# Point mutations in a nanobody against an Alteromonadales N-acetyltransferase

## The starting design

The target is an N-acetyltransferase from Alteromonadales, possibly a single domain of the full protein. The binder is a 121-residue nanobody (VHH).

Target sequence: MISLRKMKADEYPAYCDYFIADYADDLAQNYGHSIEAATELAQQTLLSSLPDGIESKKHDLLCIELNSNSSKVIGYLWHSIKASDASTFIYDFYIEAQYRGSGYGKQALNQLENLLATVGIDQIKLRVAFNNQRALALYKEVGFAISGYNMSKKITAMTNNT

Starting nanobody: QVQLVETGGGLVQPGGSLRLSCAASGFTNIILPYGWARQVPGKGLEWVSYISIFDYTKYQDSVKGRFTISRDNAKSTVYLQMNSLKPEDTAVYYCATARRRGLNRIVFDSWGQGTQVTVSS

Folding the sequences together gives this model.
């Protein structure tokens, strides 16, 4: 059994370090950036998305806690509400590897869905990398439908070594 | 292609102080997490300290209250202030860029050449 709670101010710097590294790996893998360029892009994305850090309006930075004796954080869920179209967008959803496959991801999404319904949000949107088959399977299982594909093509420059 | 150069090591008596400096070059327009690690004689490599992009810091228990990590982003330099030094702090100290993996793991990526710290009477 898990619960969602707001991230504490003293947890936010560590979250940022995690997100930048994780998102940089994703950018490097999916778009061919060097890890250095991907890290810069990830950092710029985080800072532009959260101009006021953990207090950024319309952004909800959540910790996923395992309900045990000591209340252990096992993951993160970051989403942003767009009230104008009654939707939210999941920017990041992470569960530590040792806790995967136990239904905690499904529980977290169900709890988020219930919270959002009480405030008039009726749609959850996200992007999942094509090569993340485990996450894609989870999202389909809990009722997400594919709304489209984002595609990229690397333009191969001819290197003229004169 | 971050390059790191440590300075400030040397011989110091127990109870003394040293300040290590780590000059970074390459990606100087990126604020990165950094850390210090040390190679203690007869032990493996161990982490010492970590500083995040937002200046959140962590310390190995054996150095808490004695060591302070800091940085000057304008100079692209990371520091380790070491006070109340003990013989067991004798090691080669390395500066490294750092990345946080998941909730609890810090991985050091690009390393400096190291600087020797010897604490001896």

The starting design does not settle into a reliable position on the target, so it offers no interface to describe. Every structure and binding outcome here is a computed prediction, with no measurement behind it. Each mutant is built on the incumbent, the best design so far, and compared with it. Residues are numbered sequentially along each chain, not by an antibody scheme.

## Y56A in CDR2

With Y56A, predicted affinity is far higher. The nanobody now takes up a defined pose, in which its Ala56 rests against Pro13 in a target helix. A methyl group suits close contact with the nonpolar proline ring, but so small a contact is unlikely to account for the whole gain. More plausibly, the tyrosine was too bulky to let CDR2 approach the helix. Y56A is carried forward, and this mutant becomes the incumbent.

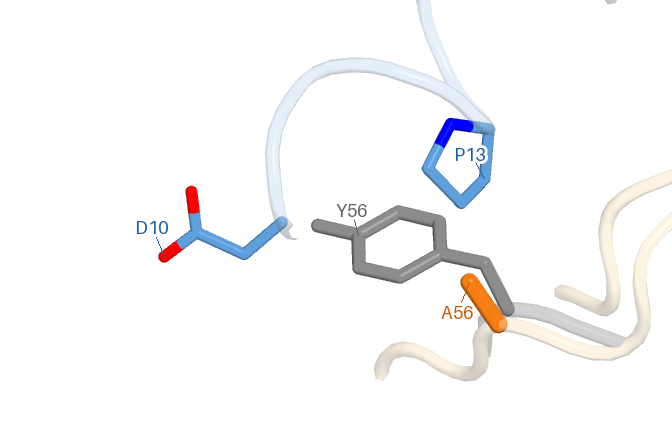
Y56A beside target Asp10 and Pro13, with the old side chain in gray, the new one in orange and target residues in blue. Each close-up shows one of several predicted models, with close polar atoms joined by dashes; the description keeps to bonds found in a majority of the models.

## A56W in CDR2

The A56W mutant is predicted to bind far worse. The alanine's contact with target Pro13 goes, and the nanobody again has no dependable pose. Aromatic rings often stack well on proline, yet both tyrosine and tryptophan leave the complex unsettled, which suggests there is little room here. Ala56 stays.

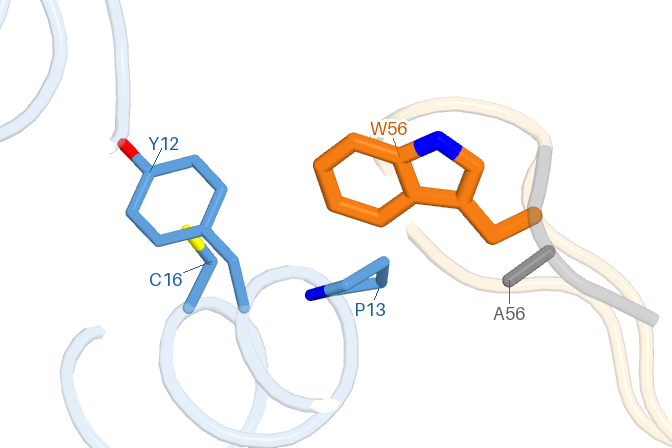
A56W with target Tyr12, Pro13 and Cys16.

## F27M in CDR1

F27M leaves predicted affinity essentially unchanged. The binder's Phe27 lies against Glu36 in a target helix, and methionine does the same, although binder Ile30 loses its contact with target Thr39. A flexible nonpolar chain can apparently cover the glutamate's carbons about as well as a ring. With nothing gained, the incumbent keeps Phe27.

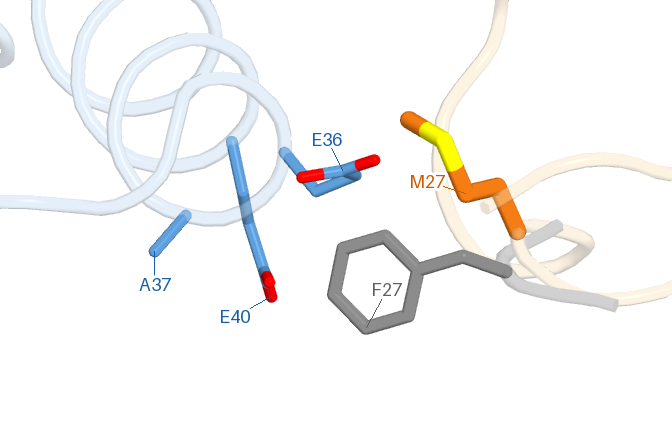
F27M with target Glu36, Ala37 and Glu40.

## F27I in CDR1

Predicted affinity is also about level for F27I. Unlike phenylalanine, the shorter, branched isoleucine makes no lasting contact with target Glu36 or any other target residue. Binder Asn29 also loses its hydrogen bond to target Glu40, and binder Ile30 comes away from target Thr39. That all this costs so little suggests this part of CDR1 is peripheral. The mutation is not kept.

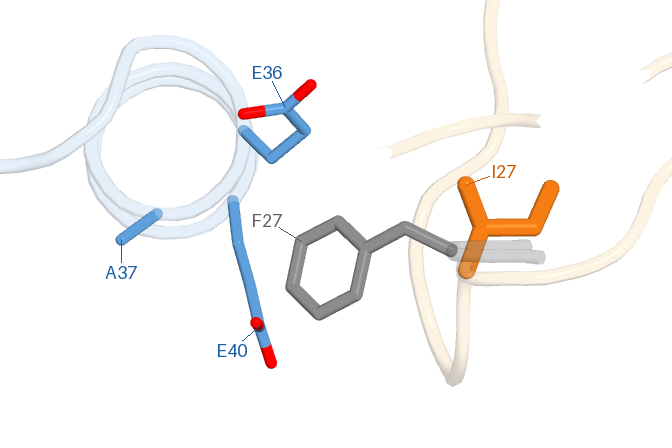
F27I with target Glu36, Ala37 and Glu40.

## L103K in CDR3

L103K makes predicted affinity much lower. In the incumbent, Leu103 nestles against target Val73, Ile74, Tyr76 and Glu96, where strands meet loops, and its backbone hydrogen-bonds to Glu96. With lysine, no trustworthy pose remains. The nearby glutamate might seem to invite a positive charge, but the rest of the patch is largely nonpolar, and burying a charge there probably costs too much. Leu103 is retained.

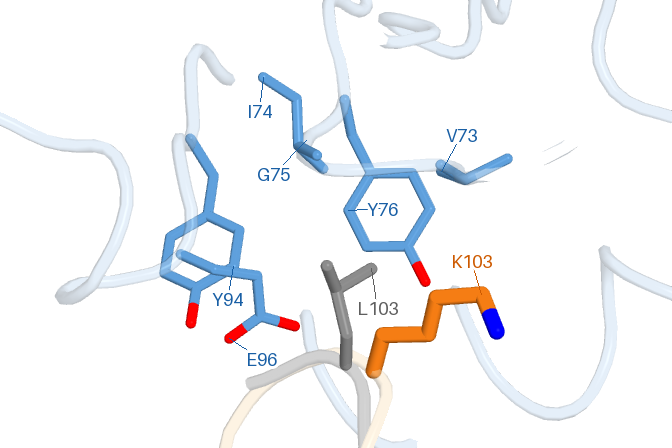
L103K with target Val73, Ile74, Gly75, Tyr76, Tyr94 and Glu96.

## L103D in CDR3

With L103D, the nanobody is predicted to bind worse. Aspartate touches only target Glu96, giving up the leucine's backbone hydrogen bond and its packing on target Val73, Ile74 and Tyr76. Binder Arg100 also loses contact with target Tyr18. A short carboxylate covers nonpolar surface poorly and may be repelled by the glutamate, so charge of either sign seems ill suited to this patch. The incumbent stands.

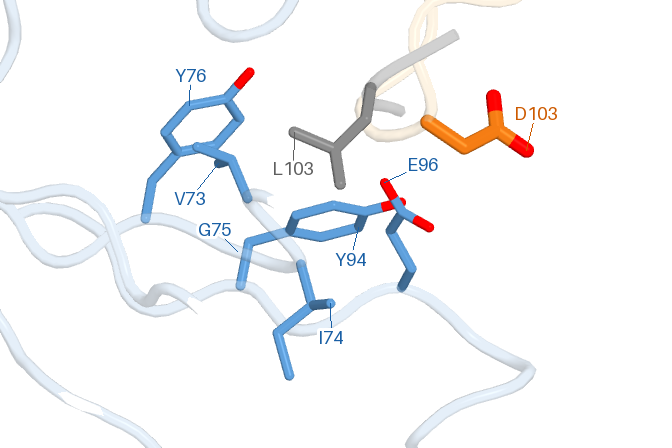
L103D with target Val73, Ile74, Gly75, Tyr76, Tyr94 and Glu96.

## I31A in CDR1

The I31A mutant is predicted to bind about as well as the incumbent. Binder Ile31 only grazes Gln43 in a target helix, while Ala31 hydrogen-bonds to that residue through its backbone. The larger side chain seems to contribute little, and the new bond brings no evident net benefit. Ile31 remains.

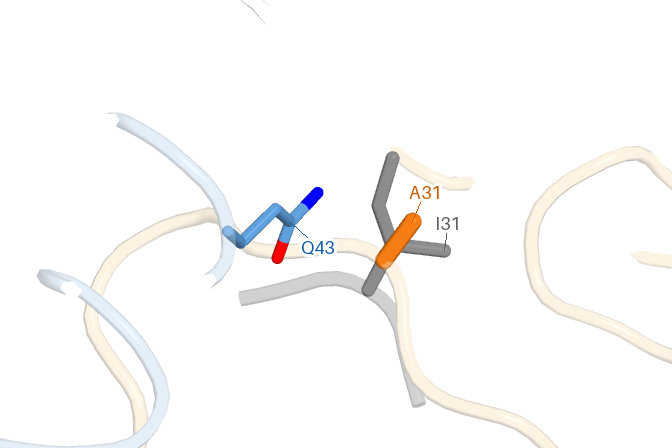
I31A with target Gln43.

## L103M in CDR3

L103M makes no appreciable difference to predicted affinity. Methionine preserves the leucine's packing and its backbone hydrogen bond to target Glu96, and reaches further to target Gly75 and Tyr94. This supports the idea that the patch favors a nonpolar side chain. The wider reach earns nothing, perhaps because a flexible chain pays more to be held still. The incumbent keeps leucine.

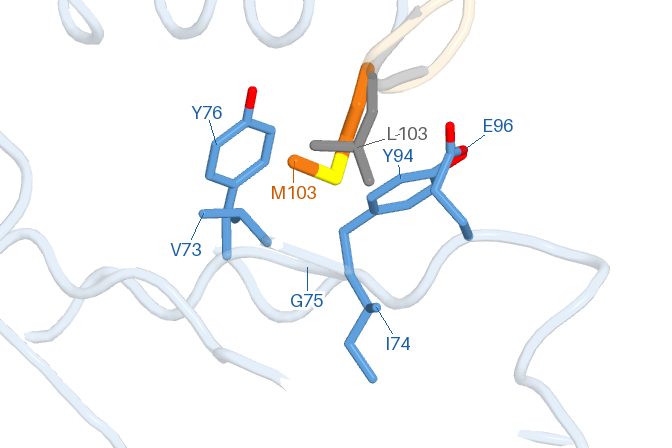
L103M with target Val73, Ile74, Gly75, Tyr76, Tyr94 and Glu96.

## R100Q in CDR3

Predicted affinity is lower for R100Q. Binder Arg100 lies along a target helix, touching Ala14, Asp17 and Tyr18 and hydrogen-bonding to the backbone of Ala14. Glutamine reproduces all of this, so the contacts do not explain the drop. One possibility is that arginine's positive charge helps near the acidic Asp17, even without a salt bridge. Arg100 stays.

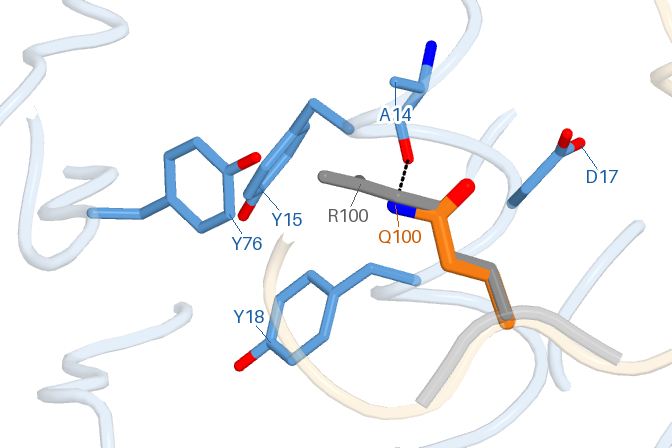
R100Q with target Ala14, Tyr15, Asp17, Tyr18 and Tyr76.

## R100W in CDR3

The nanobody is predicted to bind much worse with R100W. Arginine's fit against target Ala14, Asp17 and Tyr18 gives way to a complex with no well-defined arrangement. Tryptophan removes the charge, as glutamine does, and adds a broad, rigid ring that may not fit where a slender chain can. The mutant is set aside.

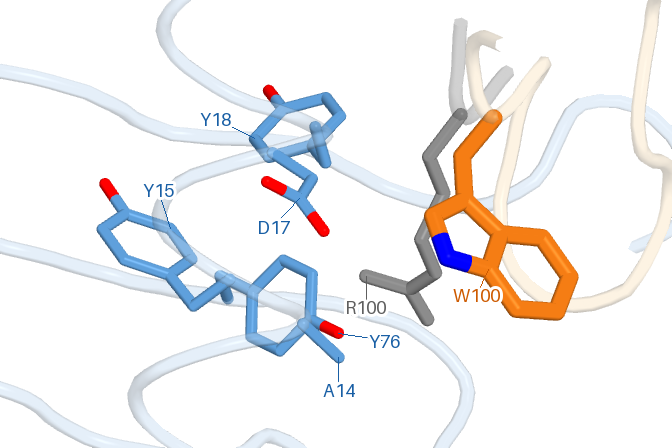
R100W with target Ala14, Tyr15, Asp17, Tyr18 and Tyr76.

## L103P in CDR3

L103P gives a higher predicted affinity. Like leucine, proline sits against target Val73, Ile74, Tyr76 and Glu96, but it lacks an amide hydrogen, and this position's backbone hydrogen bond to Glu96 disappears. Its neighbors in CDR3 gain bonds: the Arg101 backbone to target Tyr94, and Asn104 both to the backbone of target Val73 and, through its own backbone, to Glu96. In CDR1, Asn29 loses its bond to target Glu40.

Proline probably keeps the patch nonpolar while holding the loop in a shape that favors these new bonds. L103P joins Y56A in the new incumbent.

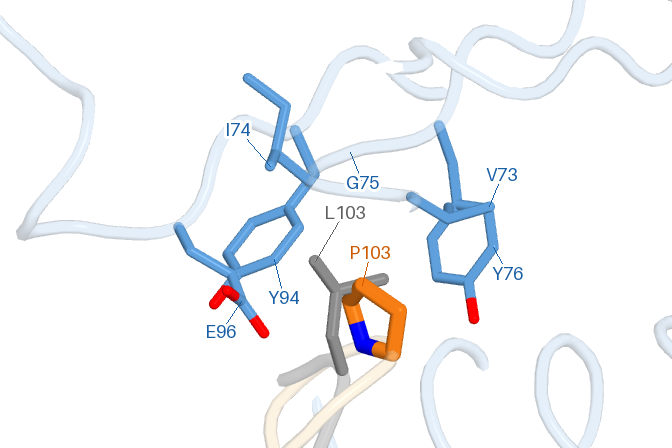
L103P with target Val73, Ile74, Gly75, Tyr76, Tyr94 and Glu96.

## R101K in CDR3

For R101K, predicted affinity holds roughly steady. Binder Arg101 forms a salt bridge with Asp25 in a target helix and a backbone hydrogen bond to target Tyr94. Lysine keeps only the backbone bond, while the backbone of framework Gln1 gains one to target Glu36. The lost bridge may matter little because the positive charge remains and binder Arg99 also pairs with Asp25. Arg101 is retained.

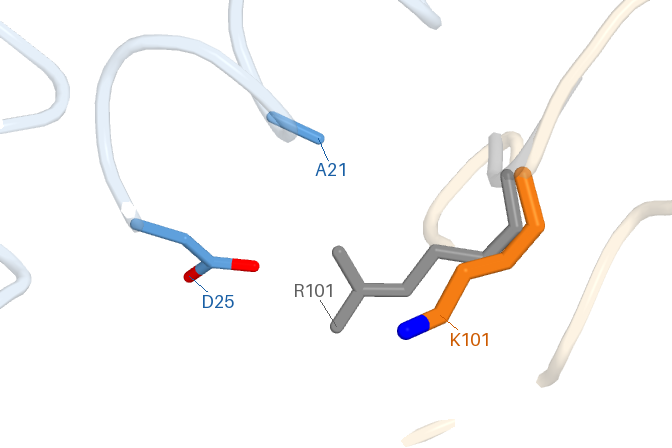
R101K with target Ala21 and Asp25.

## R100V in CDR3

The R100V mutant is predicted to bind worse. In the present incumbent, Arg100 rests on target Ala14, Asp17 and Tyr18, whereas the shorter valine reaches only Asp17 and Tyr18. Glutamine, tryptophan and valine differ widely in shape, but all are neutral and all lower predicted affinity. The position therefore seems to favor a long, positively charged side chain, and Arg100 stays.

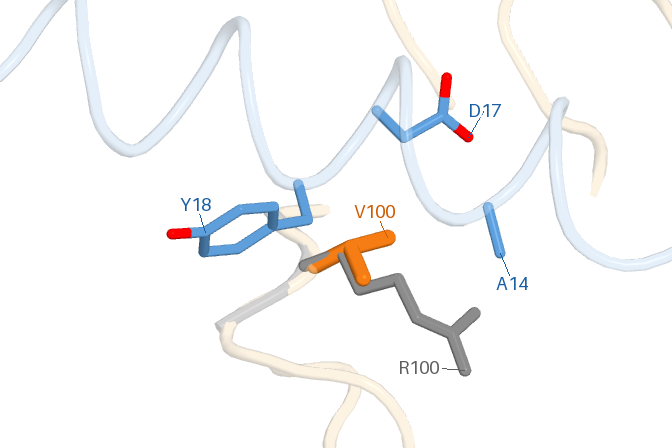
R100V with target Ala14, Asp17 and Tyr18.

## N104K in CDR3

With N104K, predicted affinity is far lower. Binder Asn104 touches target Lys72 and Glu96, hydrogen-bonds to the backbone of Val73, and bonds to Glu96 through both side chain and backbone. Lysine loses this network and merely brushes Glu96, and binder Pro103 slips off target Ile74. The compact amide appears to supply a geometry that a long amine cannot, and target Lys72 may also repel the added charge. The incumbent is unchanged.

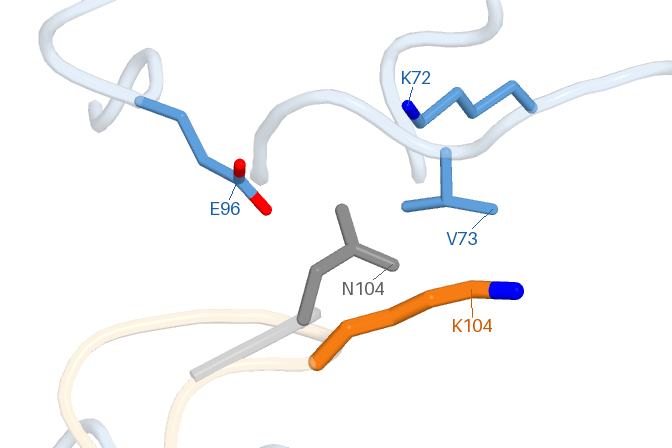
N104K with target Lys72, Val73 and Glu96.

## R99G in CDR3

R99G is predicted to bind far worse. The salt bridge from binder Arg99 to target Asp25 vanishes, and glycine makes no persistent contact in its place. Binder Arg101 loses its bridge to Asp25 too, and a new backbone hydrogen bond from binder Gln1 to target Glu36 does not compensate. Unlike R101K, this mutation leaves the aspartate without either partner. Glycine may also loosen the loop, so charge need not be the whole explanation. Arg99 is kept.

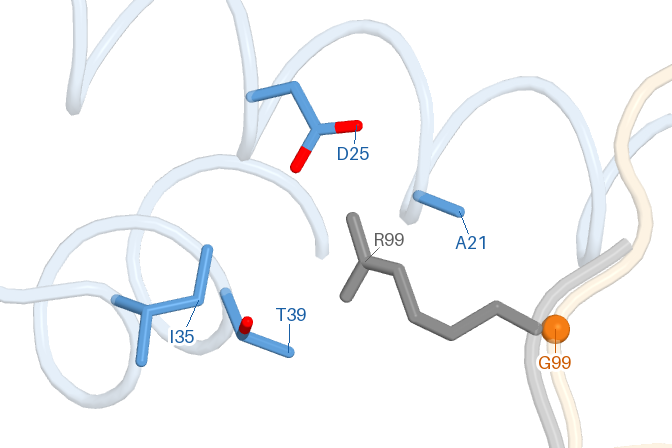
R99G with target Ala21, Asp25, Ile35 and Thr39.

## F54L in CDR2

The F54L mutant is predicted to bind better. Binder Phe54 contacts target Pro13, Cys16 and Leu47, while leucine keeps Pro13 and Cys16 and exchanges Leu47 for Tyr12. The smaller aliphatic side chain may fit more snugly against this nonpolar face of the helix. The backbone bond from binder Gln1 to target Glu36 appears again, but it also accompanies R101K and R99G, so it is a weak explanation for the gain. F54L is carried forward.

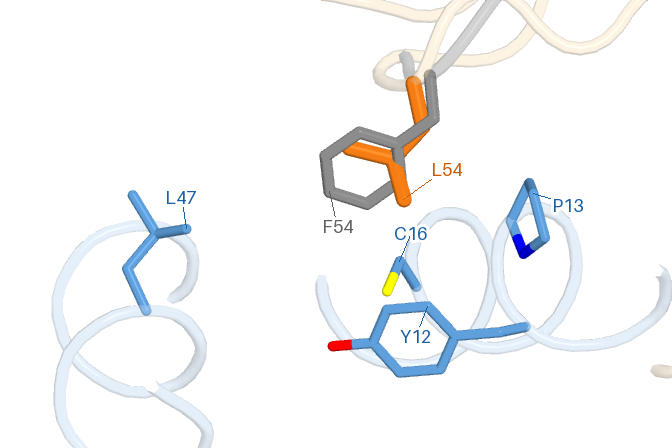
F54L with target Tyr12, Pro13, Cys16 and Leu47.

## The final design

The best design overall combines F54L, Y56A and L103P. Its predicted affinity is far higher than that of the start, and its modelled interface is well defined.

Final nanobody: QVQLVETGGGLVQPGGSLRLSCAASGFTNIILPYGWARQVPGKGLEWVSYISILDATKYQDSVKGRFTISRDNAKSTVYLQMNSLKPEDTAVYYCATARRRGPNRIVFDSWGQGTQVTVSS

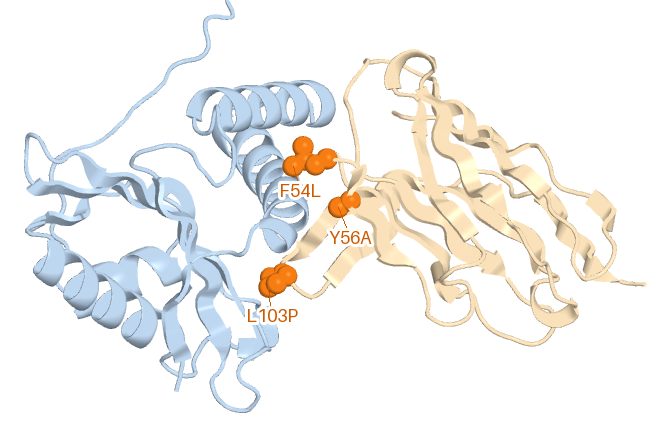
The whole final complex, with the target in pale blue, the binder in pale orange and the side chains that differ from the start as orange spheres.

## What this target wants from a binder

Against the target helix around Pro13, the predictions favor modest nonpolar side chains in CDR2: alanine at binder position 56 and leucine at 54. Binder Pro33, Tyr50 and Ile53 also meet this helix, all at target Asp17, though their importance is untested.

CDR3 carries much of the remaining interface. The predictions favor Arg99 opposite target Asp25, Arg100 along target Ala14, Asp17 and Tyr18, and arginine or lysine at 101, whose backbone bonds to target Tyr94. Position 103 does best with a nonpolar residue on the patch around target Ile74 and Tyr76, with proline ahead of leucine, and methionine level with leucine. Beside it, Asn104 supplies hydrogen bonds to target Val73 and Glu96. CDR1 positions 27 and 31 tolerate the substitutions tried.

The predictions disfavor large aromatics at 56, glycine at 99, neutral replacements at 100, either charge at 103 and lysine at 104. A nearby acidic residue is not enough reason to add a positive charge, since shape and the surrounding surface appear to matter as well.